# A nanobody against a Stentor glutaredoxin domain-containing protein

A protein surface that mixes hydrocarbon with carboxylates makes conflicting demands. Its nonpolar side chains favor burial, while its acids give up their water only at a cost. That was the problem posed by a largely helical site on a glutaredoxin domain-containing protein from Stentor coeruleus. All structures and binding outcomes here were predicted by a model, and none was measured.

The target sequence was: MGCSCSGERGCEEPKDLTEPLFTEIVNSQIEEHEILLYTLAECEKCKKAKNILKQSGVEFEYFDLDKLQDDKKILYTLQKMTNYRKAPYFFYKGTYKGGLHDLEGLIQHGFIK

The starting binder, a nanobody, was: QVQLQESGGGLVQAGGSLRLSCAASGNTFSNYVMGWYRQAPGKEREFVAGIAKTTILLADSVKGRFTISRDNAKNTVYLQMNSLKPEDTAVYYCAAADRNTFEEYWGQGTQVTVSS

Co-folded model of the target and the binder:
Amino acid sequence: MGCSCSGERGCEEPKDLTEPLFTEIVNSQIEEHEILLYTLAECEKCKKAKNILKQSGVEFEYFDLDKLQDDKKILYTLQKMTNYRKAPYFFYKGTYKGGLHDLEGLIQHGFIK
Amino acid sequence: QVQLQESGGGLVQAGGSLRLSCAASGNTFSNYVMGWYRQAPGKEREFVAGIAKTTILLADSVKGRFTISRDNAKNTVYLQMNSLKPEDTAVYYCAAADRNTFEEYWGQGTQVTVSS
């Protein structure tokens, strides 16, 4: 469950929570936004990722999943799509690029202005 | 926020075709990813097909036989069901999910019965 699941009883090894329509939502969002983050509001890596993008001045979008209904289903959907278990989930030009370290690398090498 | 109404269900012979429609009212239709689920007697509800703005997802069991489309001007999503089999017999439910909040909305369902 990434950065925010500590201590919550409902975060224990859940059954398959993938909702196929959520997969289609994510596909739609990554197509619509050149730079997209899925984040947890209380996650320090997620806060750093947002700050890096804000400071660079690029246009980006983010969704704080822990502020939405069904956050467990959404997180499970992302984990299944990416094979990665921790926020932030960073998408660039419709493709999963990883997390905070991958974002830092793309900015450092000038792929994102 | 959205109300969904299915239509087009009925009785059809195996090998036949049906076209289901789902009309959406209330909020802006473009805010929703639309889909179809079905539930046969004694079984859990299962995913059939979904459509976002441009992307489509079909369950493996219906690929090649079913197609999904949407008409945003009519606030309607369609499920074209071809080469129907008795195992396609179920109540078919329209579903909508908000692209920004992931909130889900469900129709009341329409019965499809495929006779051998």
């Amino acid at each position: 469950m990434g950065c925010s699941c500590s201590g919550e009883r409902g975060c224990e090894e859940p059954k398959d929570l993938t909702e196929p329509l959520f997969t289609e939502i994510v596909n739609s969002q990554i197509e619509e936004h050149e730079i997209l983050l899925y984040t947890l509001a209380e996650c320090e890596k997620c806060k750093k990722a947002k700050n890096i993008l804000k400071q660079s001045g690029v246009e980006f979008e983010y969704f704080d999943l822990d502020k939405l209904q069904d956050d467990k289903k959404i997180l499970y959907t992302l984990q299944k799509m990416t094979n990665y278990r921790k926020a932030p989930y960073f998408f660039y030009k419709g493709t999963y690029k990883g997390g905070l370290h991958d974002l830092e690398g793309l900015i450092q090498h000038g792929f994102i202005k | 926020q959205v109300q969904l109404q299915e239509s087009g269900g009925g009785l059809v012979q195996a090998g036949g075709s049906l076209r289901l429609s789902c009309a959406a009212s209330g909020n802006t239709f473009s805010n929703y990813v639309m889909g179809w689920y079905r539930q046969a007697p004694g079984k859990e509800r299962e995913f059939v097909a979904g459509i976002a703005k441009t992307t489509i997802l079909l369950a493996d069991s219906v690929k090649g036989r079913f197609t999904i489309s949407r008409d945003n001007a009519k606030n309607t999503v369609y499920l074209q069901m071809n080469s129907l089999k008795p195992e396609d017999t179920a109540v078919y439910y329209c579903a909508a999910a908000d692209r920004n909040t992931f909130e889900e909305y469900w129709g009341q369902g329409t019965q499809v019965t495929v006779s051998s």

Residues are numbered sequentially along each chain, not by an antibody scheme. At the outset, the binder's Val33, Ala97 and Phe102 lay against a nonpolar helical face that included the target's Leu21, Phe22 and Ile25. Nearby, the binder's Thr55, Thr54 and Arg99 met the target's Glu24, Glu31 and Glu32, respectively. A script chose mutations in the binder, and each candidate was compared with the reference, the best design up to that point.

1. Leu57→Tyr and Ala95→Glu, computed against the reference, were strongly negative for binding. Leu57, in CDR2, had rested on the target's Glu24, and Ala95, at the base of CDR3, had grazed the target's Leu21. The model could not place this candidate reliably. A bulky ring or a charge beside a leucine could each have been responsible.

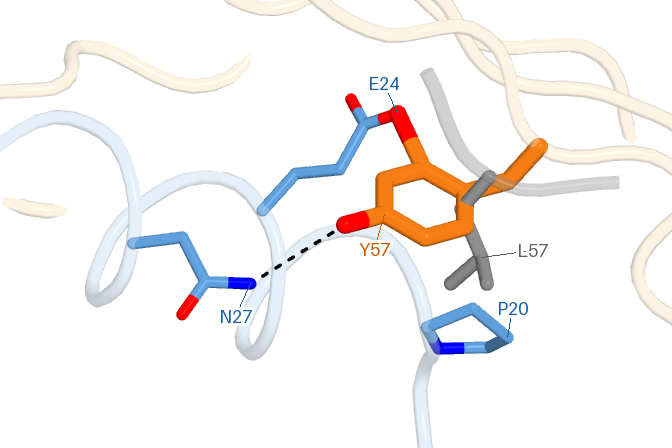
Leu57→Tyr near the target's Pro20, Glu24 and Asn27, with the old side chain gray, the new one orange and target residues blue. Only one of the repeated predictions is pictured each time, with dashes for its possible hydrogen bonds; only those that persist from model to model count as bonds in the text.

2. With Gly35→Lys and Thr55→Ala applied, predicted binding fell steeply, and no dependable pose emerged. Gly35, in CDR1, had lain at the edge of the target's Leu21, a poor setting for a long, charged side chain. Alanine at CDR2 position 55 lacked the hydroxyl with which threonine had hydrogen-bonded to the target's Glu24. The two liabilities could not be separated.

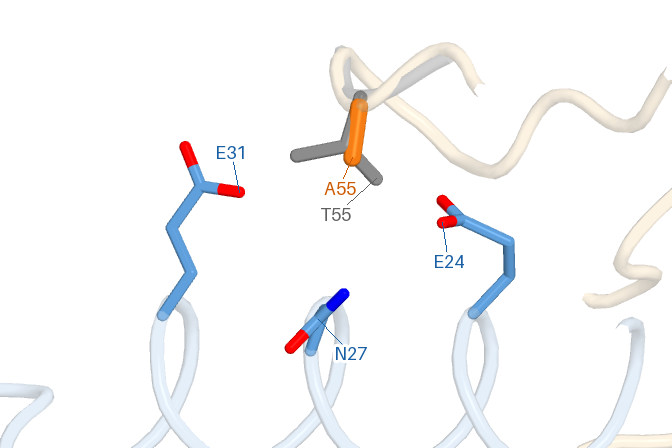
Thr55→Ala, overlaid on the earlier pose, near the target's Glu24, Asn27 and Glu31.

3. For the candidate carrying Val33→Ala, Thr55→Ser and Ile56→Thr, modelled engagement with the target faded. In CDR1, alanine traded valine's contact with the target's Glu24 for one with Leu21 and stayed on Ile25. Ser55 kept the hydrogen bond to Glu24, which position 56 still only brushed. The binder's Arg99 settled onto Ile25, but its Ala97 left that residue and its Thr54 lost the bond to the target's Glu31. No single mutation could be blamed.

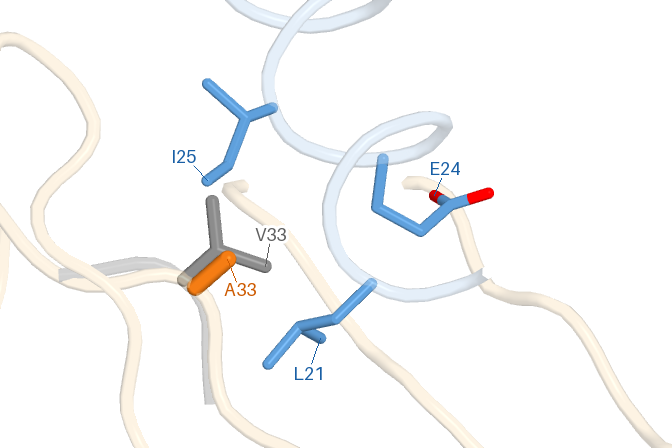
Val33→Ala beside the target's Leu21, Glu24 and Ile25.

4. The candidate with Thr54→Arg, Asp98→Leu and Phe102→Asp was, by the model's reckoning, a much weaker binder than the reference. Its position on the target was uncertain. Thr54 had bonded to the target's Glu31, and Asp98 had just reached Ile25. Phe102, in CDR3, had filled a hollow lined by the target's Phe22, Ile25, Val26, Leu68 and Ile74. A carboxylate in that oily setting was the likeliest cause, though it was not tested alone.

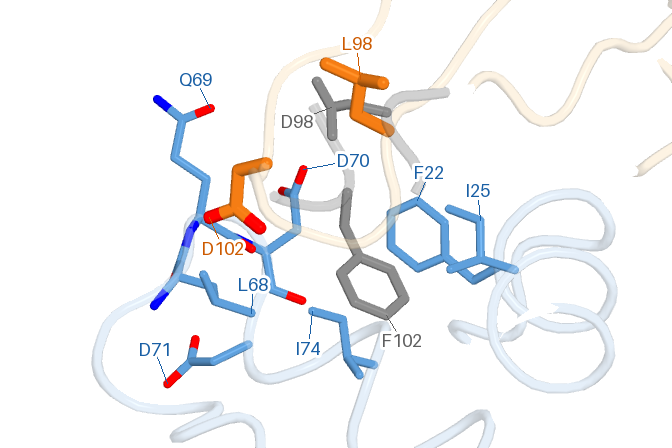
Phe102→Asp and Asp98→Leu, overlaid on the earlier pose, near the target's Phe22, Ile25, Leu68 and Ile74.

5. What Val33→Ala, Met34→Ala and Asp98→Gly produced was far weaker predicted binding, without a credible pose. Val33 had packed against the target's Glu24 and Ile25, whereas Met34 and Asp98 had only skimmed Leu21 and Ile25, respectively. Position 34 usually points into a nanobody's core, and glycine loosens a loop, so the damage may have been to the binder's own shape.

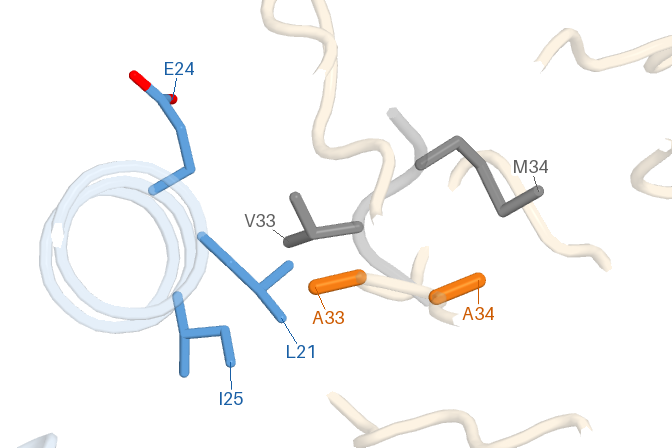
Val33→Ala and Met34→Ala near the target's Leu21, Glu24 and Ile25.

6. Ile56→Thr alone, computed against the reference, was negative for binding. Both side chains made only glancing contact with the target's Glu24, so the contacts did not explain the loss. Isoleucine may have supported CDR2 from within. The result suggested that this mutation had also burdened candidate 3.

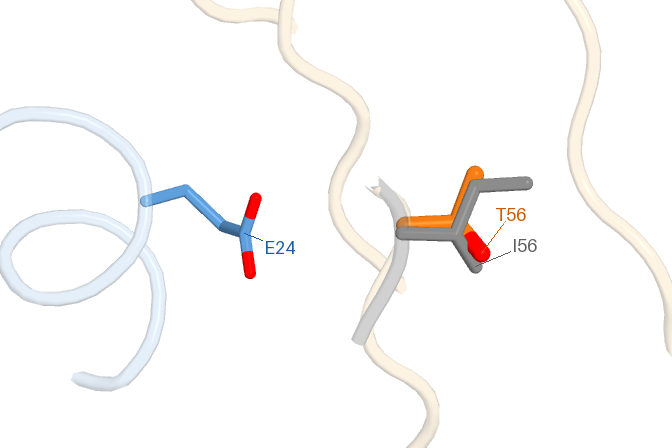
Ile56→Thr beside the target's Glu24.

7. When Gly35→Ala and Thr101→Ser were introduced, expected binding went down. Position 35 remained on the fringe of the target's Leu21, and CDR3 position 101 on the fringe of Leu68. Elsewhere, the binder's framework Tyr37 exchanged its hydrogen bond to the target's Glu19 for one to the Leu17 backbone, and both Tyr37 and Trp106 packed against Leu17. The binder's Glu104 withdrew from the target's Glu19 and Phe22. These mixed shifts offered no clear cause.

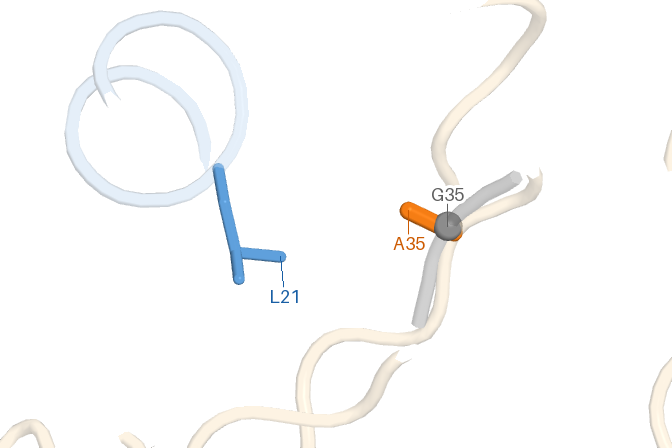
Gly35→Ala beside the target's Leu21.

8. With Thr54→Ile, Ala97→Glu and Phe102→Thr, predicted engagement faded sharply, leaving no trustworthy pose. Isoleucine could not repeat threonine's hydrogen bond to the target's Glu31. Glutamate brought a charge where Ala97, in CDR3, had touched the target's Leu21 and Ile25, and threonine was much smaller than the ring it replaced. Any of these mismatches might have sufficed.

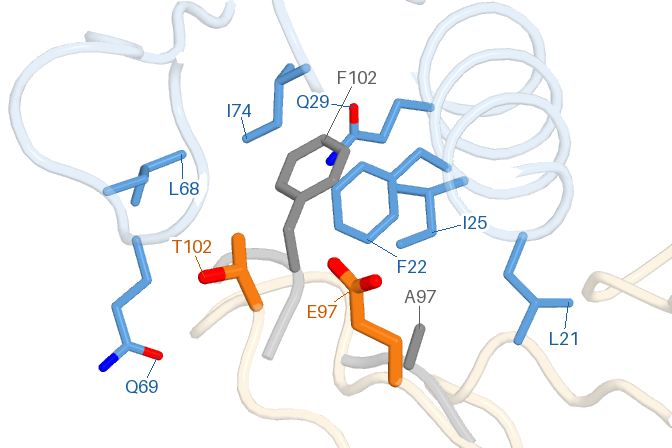
Ala97→Glu and Phe102→Thr, overlaid on the earlier pose, near the target's Leu21, Phe22, Ile25 and Ile74.

9. The candidate with Thr54→Arg and Glu104→Thr was, in the model's estimate, a stronger binder, and it became the reference. Glu104, in CDR3, had packed on the target's Phe22 but sat near the like charges of Glu19 and Asp70. Neutral threonine only skirted Thr18, Leu21 and Phe22. Arg54 gave up the hydrogen bond to the target's Glu31 and remained loosely beside it, while the binder's Ala97 lost Ile25. The binder's Tyr37 and Trp106 moved onto Leu17 as in candidate 7, so that shift was no guarantee of improvement. A better charge match to the acidic surface was the plausible explanation, with the credit undivided between the mutations.

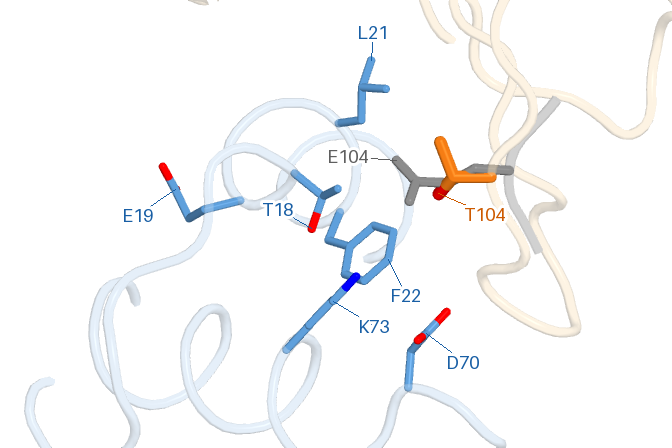
Glu104→Thr among the target's Thr18, Glu19, Phe22 and Asp70.

10. What Thr55→Ser produced was tighter predicted binding, and it was carried forward. The hydrogen bond to the target's Glu24 survived, although the binder's Leu57 stopped packing there. No new contact accounted for the gain. Shedding the methyl group may have let the hydroxyl approach the carboxylate more comfortably, a benefit possibly masked in candidate 3.

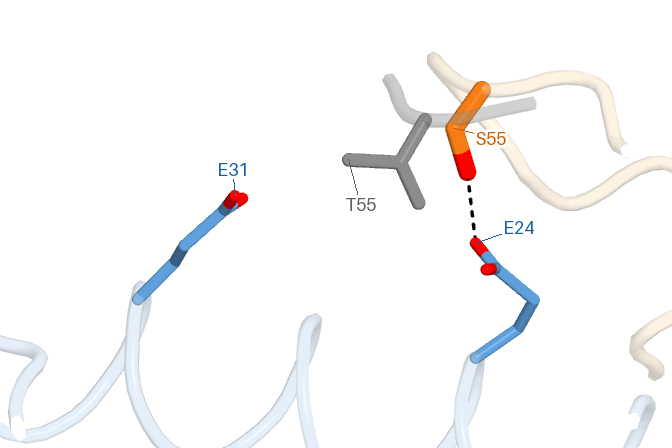
Thr55→Ser near the target's Glu24 and Glu31.

11. Gly35→Ser and Phe102→Tyr, computed against the new reference, were heavily negative for binding. No reliable pose was found. Tyrosine kept the ring but added a hydroxyl that the target's nonpolar hollow may have been unable to accommodate. Serine also added a polar group near the target's Leu21, so the tyrosine could not be judged alone.

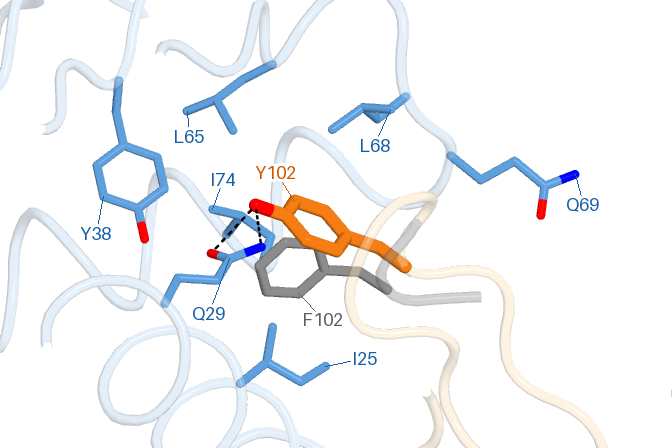
Phe102→Tyr near the target's Ile25, Tyr38, Leu68 and Ile74.

12. With Phe102→Met as the only mutation, modelled binding dropped a long way. Methionine still reached the target's Ile25, Leu68 and Ile74 but lost Phe22 and Val26. Hydrophobicity was evidently not enough: the hollow appeared to need the breadth and rigidity of a phenyl ring, including its contact with the target's own aromatic side chain.

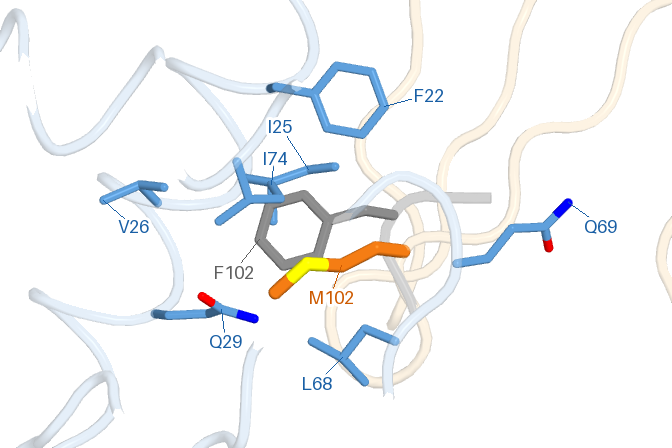
Phe102→Met among the target's Phe22, Ile25, Val26, Leu68 and Ile74.

13. For the Phe102→Ile and Thr104→Gln candidate, computed engagement diminished greatly, and the pose was unresolved. Thr104 had only grazed the target's Thr18 and Phe22. The loss of the ring was the stronger suspect, since a short, branched side chain would probably span the hollow no better than methionine had.

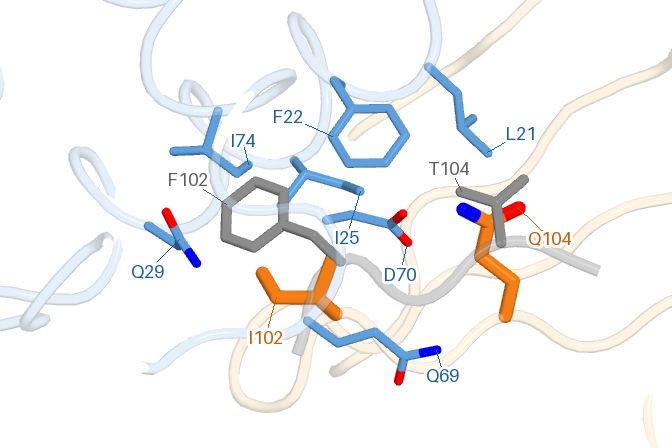
Phe102→Ile and Thr104→Gln near the target's Leu21, Phe22, Ile25 and Ile74.

14. The candidate combining Val33→Ala, Lys53→Gly and Asn100→Arg was, by the model's reckoning, a stronger binder, and it replaced the reference. Ala33 kept the target's Ile25 but released Leu21, as did the binder's Tyr37. Position 53 had no steady contact before or after. Arg100, in CDR3, packed against Phe63 on a target strand, which asparagine had hardly reached. CDR2 also closed around the target's Glu24, with Ala52 and Leu57 packing on it and the Ile56 backbone forming a hydrogen bond. The smaller residues may have allowed this approach, and arginine suits an aromatic partner, but neither contribution was isolated. Val33→Ala had also appeared in unsuccessful candidates.

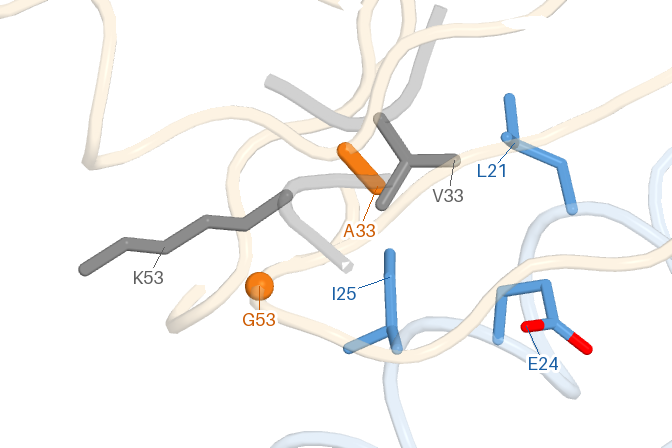
Val33→Ala and Lys53→Gly, shown with the target's Leu21, Glu24 and Ile25.

15. What Gly35→Gln, Ser55→Asn and Leu57→Val produced was much weaker expected binding. Gln35 now pressed on the target's Leu21, and Asn55 still bonded to Glu24. Val57 kept Pro20 but exchanged Glu24 for Leu21. The binder's Phe102 gained the target's Tyr38 and Leu68, yet Tyr37 lost its packing on Leu17 and the Ile56 backbone lost its bond to Glu24. The new contacts may have reflected a displaced binder rather than a better fit.

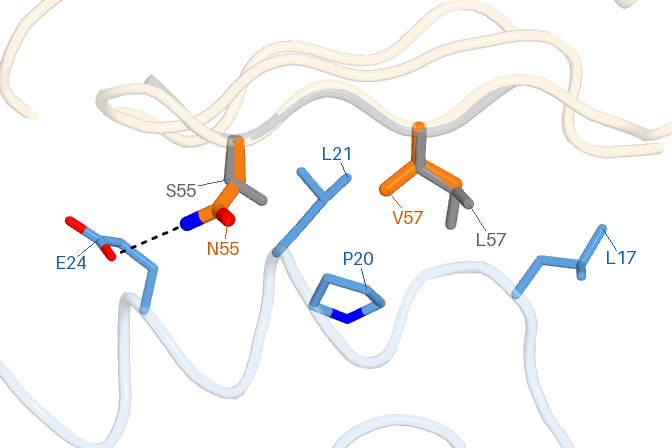
Leu57→Val and Ser55→Asn, with the old binder overlaid on the new pose, near the target's Leu17, Pro20, Leu21 and Glu24.

16. Leu57→Met and Thr101→Val, computed against the reference, were strongly negative for binding. Methionine retained leucine's contacts with the target's Pro20 and Glu24 and added Thr23. Valine packed on the target's Leu68, which threonine had only brushed. The contacts therefore did not explain the result, although methionine's flexibility or the missing threonine hydroxyl may have carried a cost.

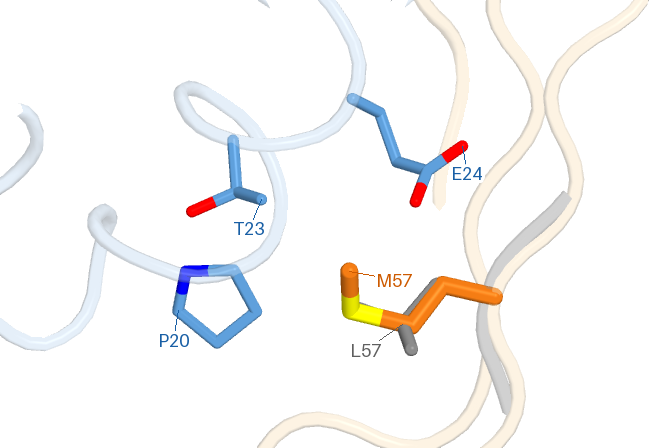
Leu57→Met near the target's Pro20, Thr23 and Glu24.

17. With Ala33→Glu and Asp98→Leu applied, predicted binding declined sharply. Position 33 still packed on the target's Ile25, and position 98 still barely reached it. However, the binder's Ser55 lost its hydrogen bond to Glu24, and its Arg99 came off Ile25. A carboxylate against hydrocarbon, close to the target's own Glu24, was a likely cause, though the leucine could not be excluded.

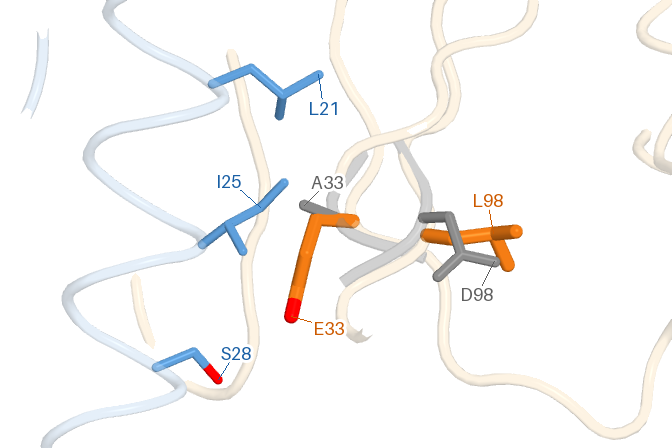
Ala33→Glu and Asp98→Leu near the target's Leu21, Ile25 and Ser28.

Candidate 14 was the best design overall. It carried Val33→Ala, Lys53→Gly, Thr54→Arg, Thr55→Ser, Asn100→Arg and Glu104→Thr, and was predicted to bind far better than the starting nanobody. Its interface was modelled with confidence, and in it Arg54 formed a salt bridge with the target's Glu31.

Its sequence was: QVQLQESGGGLVQAGGSLRLSCAASGNTFSNYAMGWYRQAPGKEREFVAGIAGRSILLADSVKGRFTISRDNAKNTVYLQMNSLKPEDTAVYYCAAADRRTFETYWGQGTQVTVSS

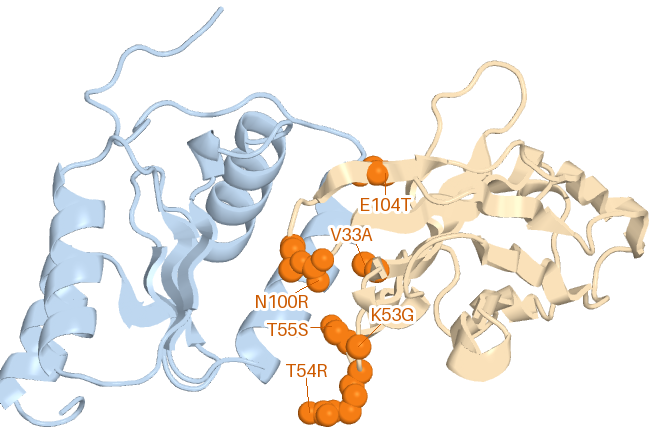
The final complex, with the target pale blue, the binder pale orange and the side chains that differ from the start as orange spheres.

For this target, the predictions favored a hydrophobic anchor surrounded by partners for acids. The anchor was the binder's Phe102, set against the target's Phe22, Ile25, Val26 and Ile74, and every candidate that replaced it fared far worse. Alanines at binder positions 33 and 97 covered the target's Ile25 and Leu21. At the margins, the binder's Tyr37 and Trp106 met Leu17, its Phe47 and Leu57 met Pro20, and its Arg100 met Phe63.

The target's Glu24 was best served by a small hydroxyl at binder position 55, backed by the main chain of Ile56. The target's Glu31 and Glu32 paired with arginines at binder positions 54 and 99, the latter also bonding to the target's Ser28 and, through a backbone contact, Gln29. Near the target's Glu19 and Asp70, the favored designs had a neutral residue at position 104.

The predictions disfavored threonine at binder position 56. On the less certain evidence of combined mutations, they also disfavored any side chain tried at position 35, replacement of Leu57, and acids at positions 33, 95, 97 or 102, facing the nonpolar side of the target's helix.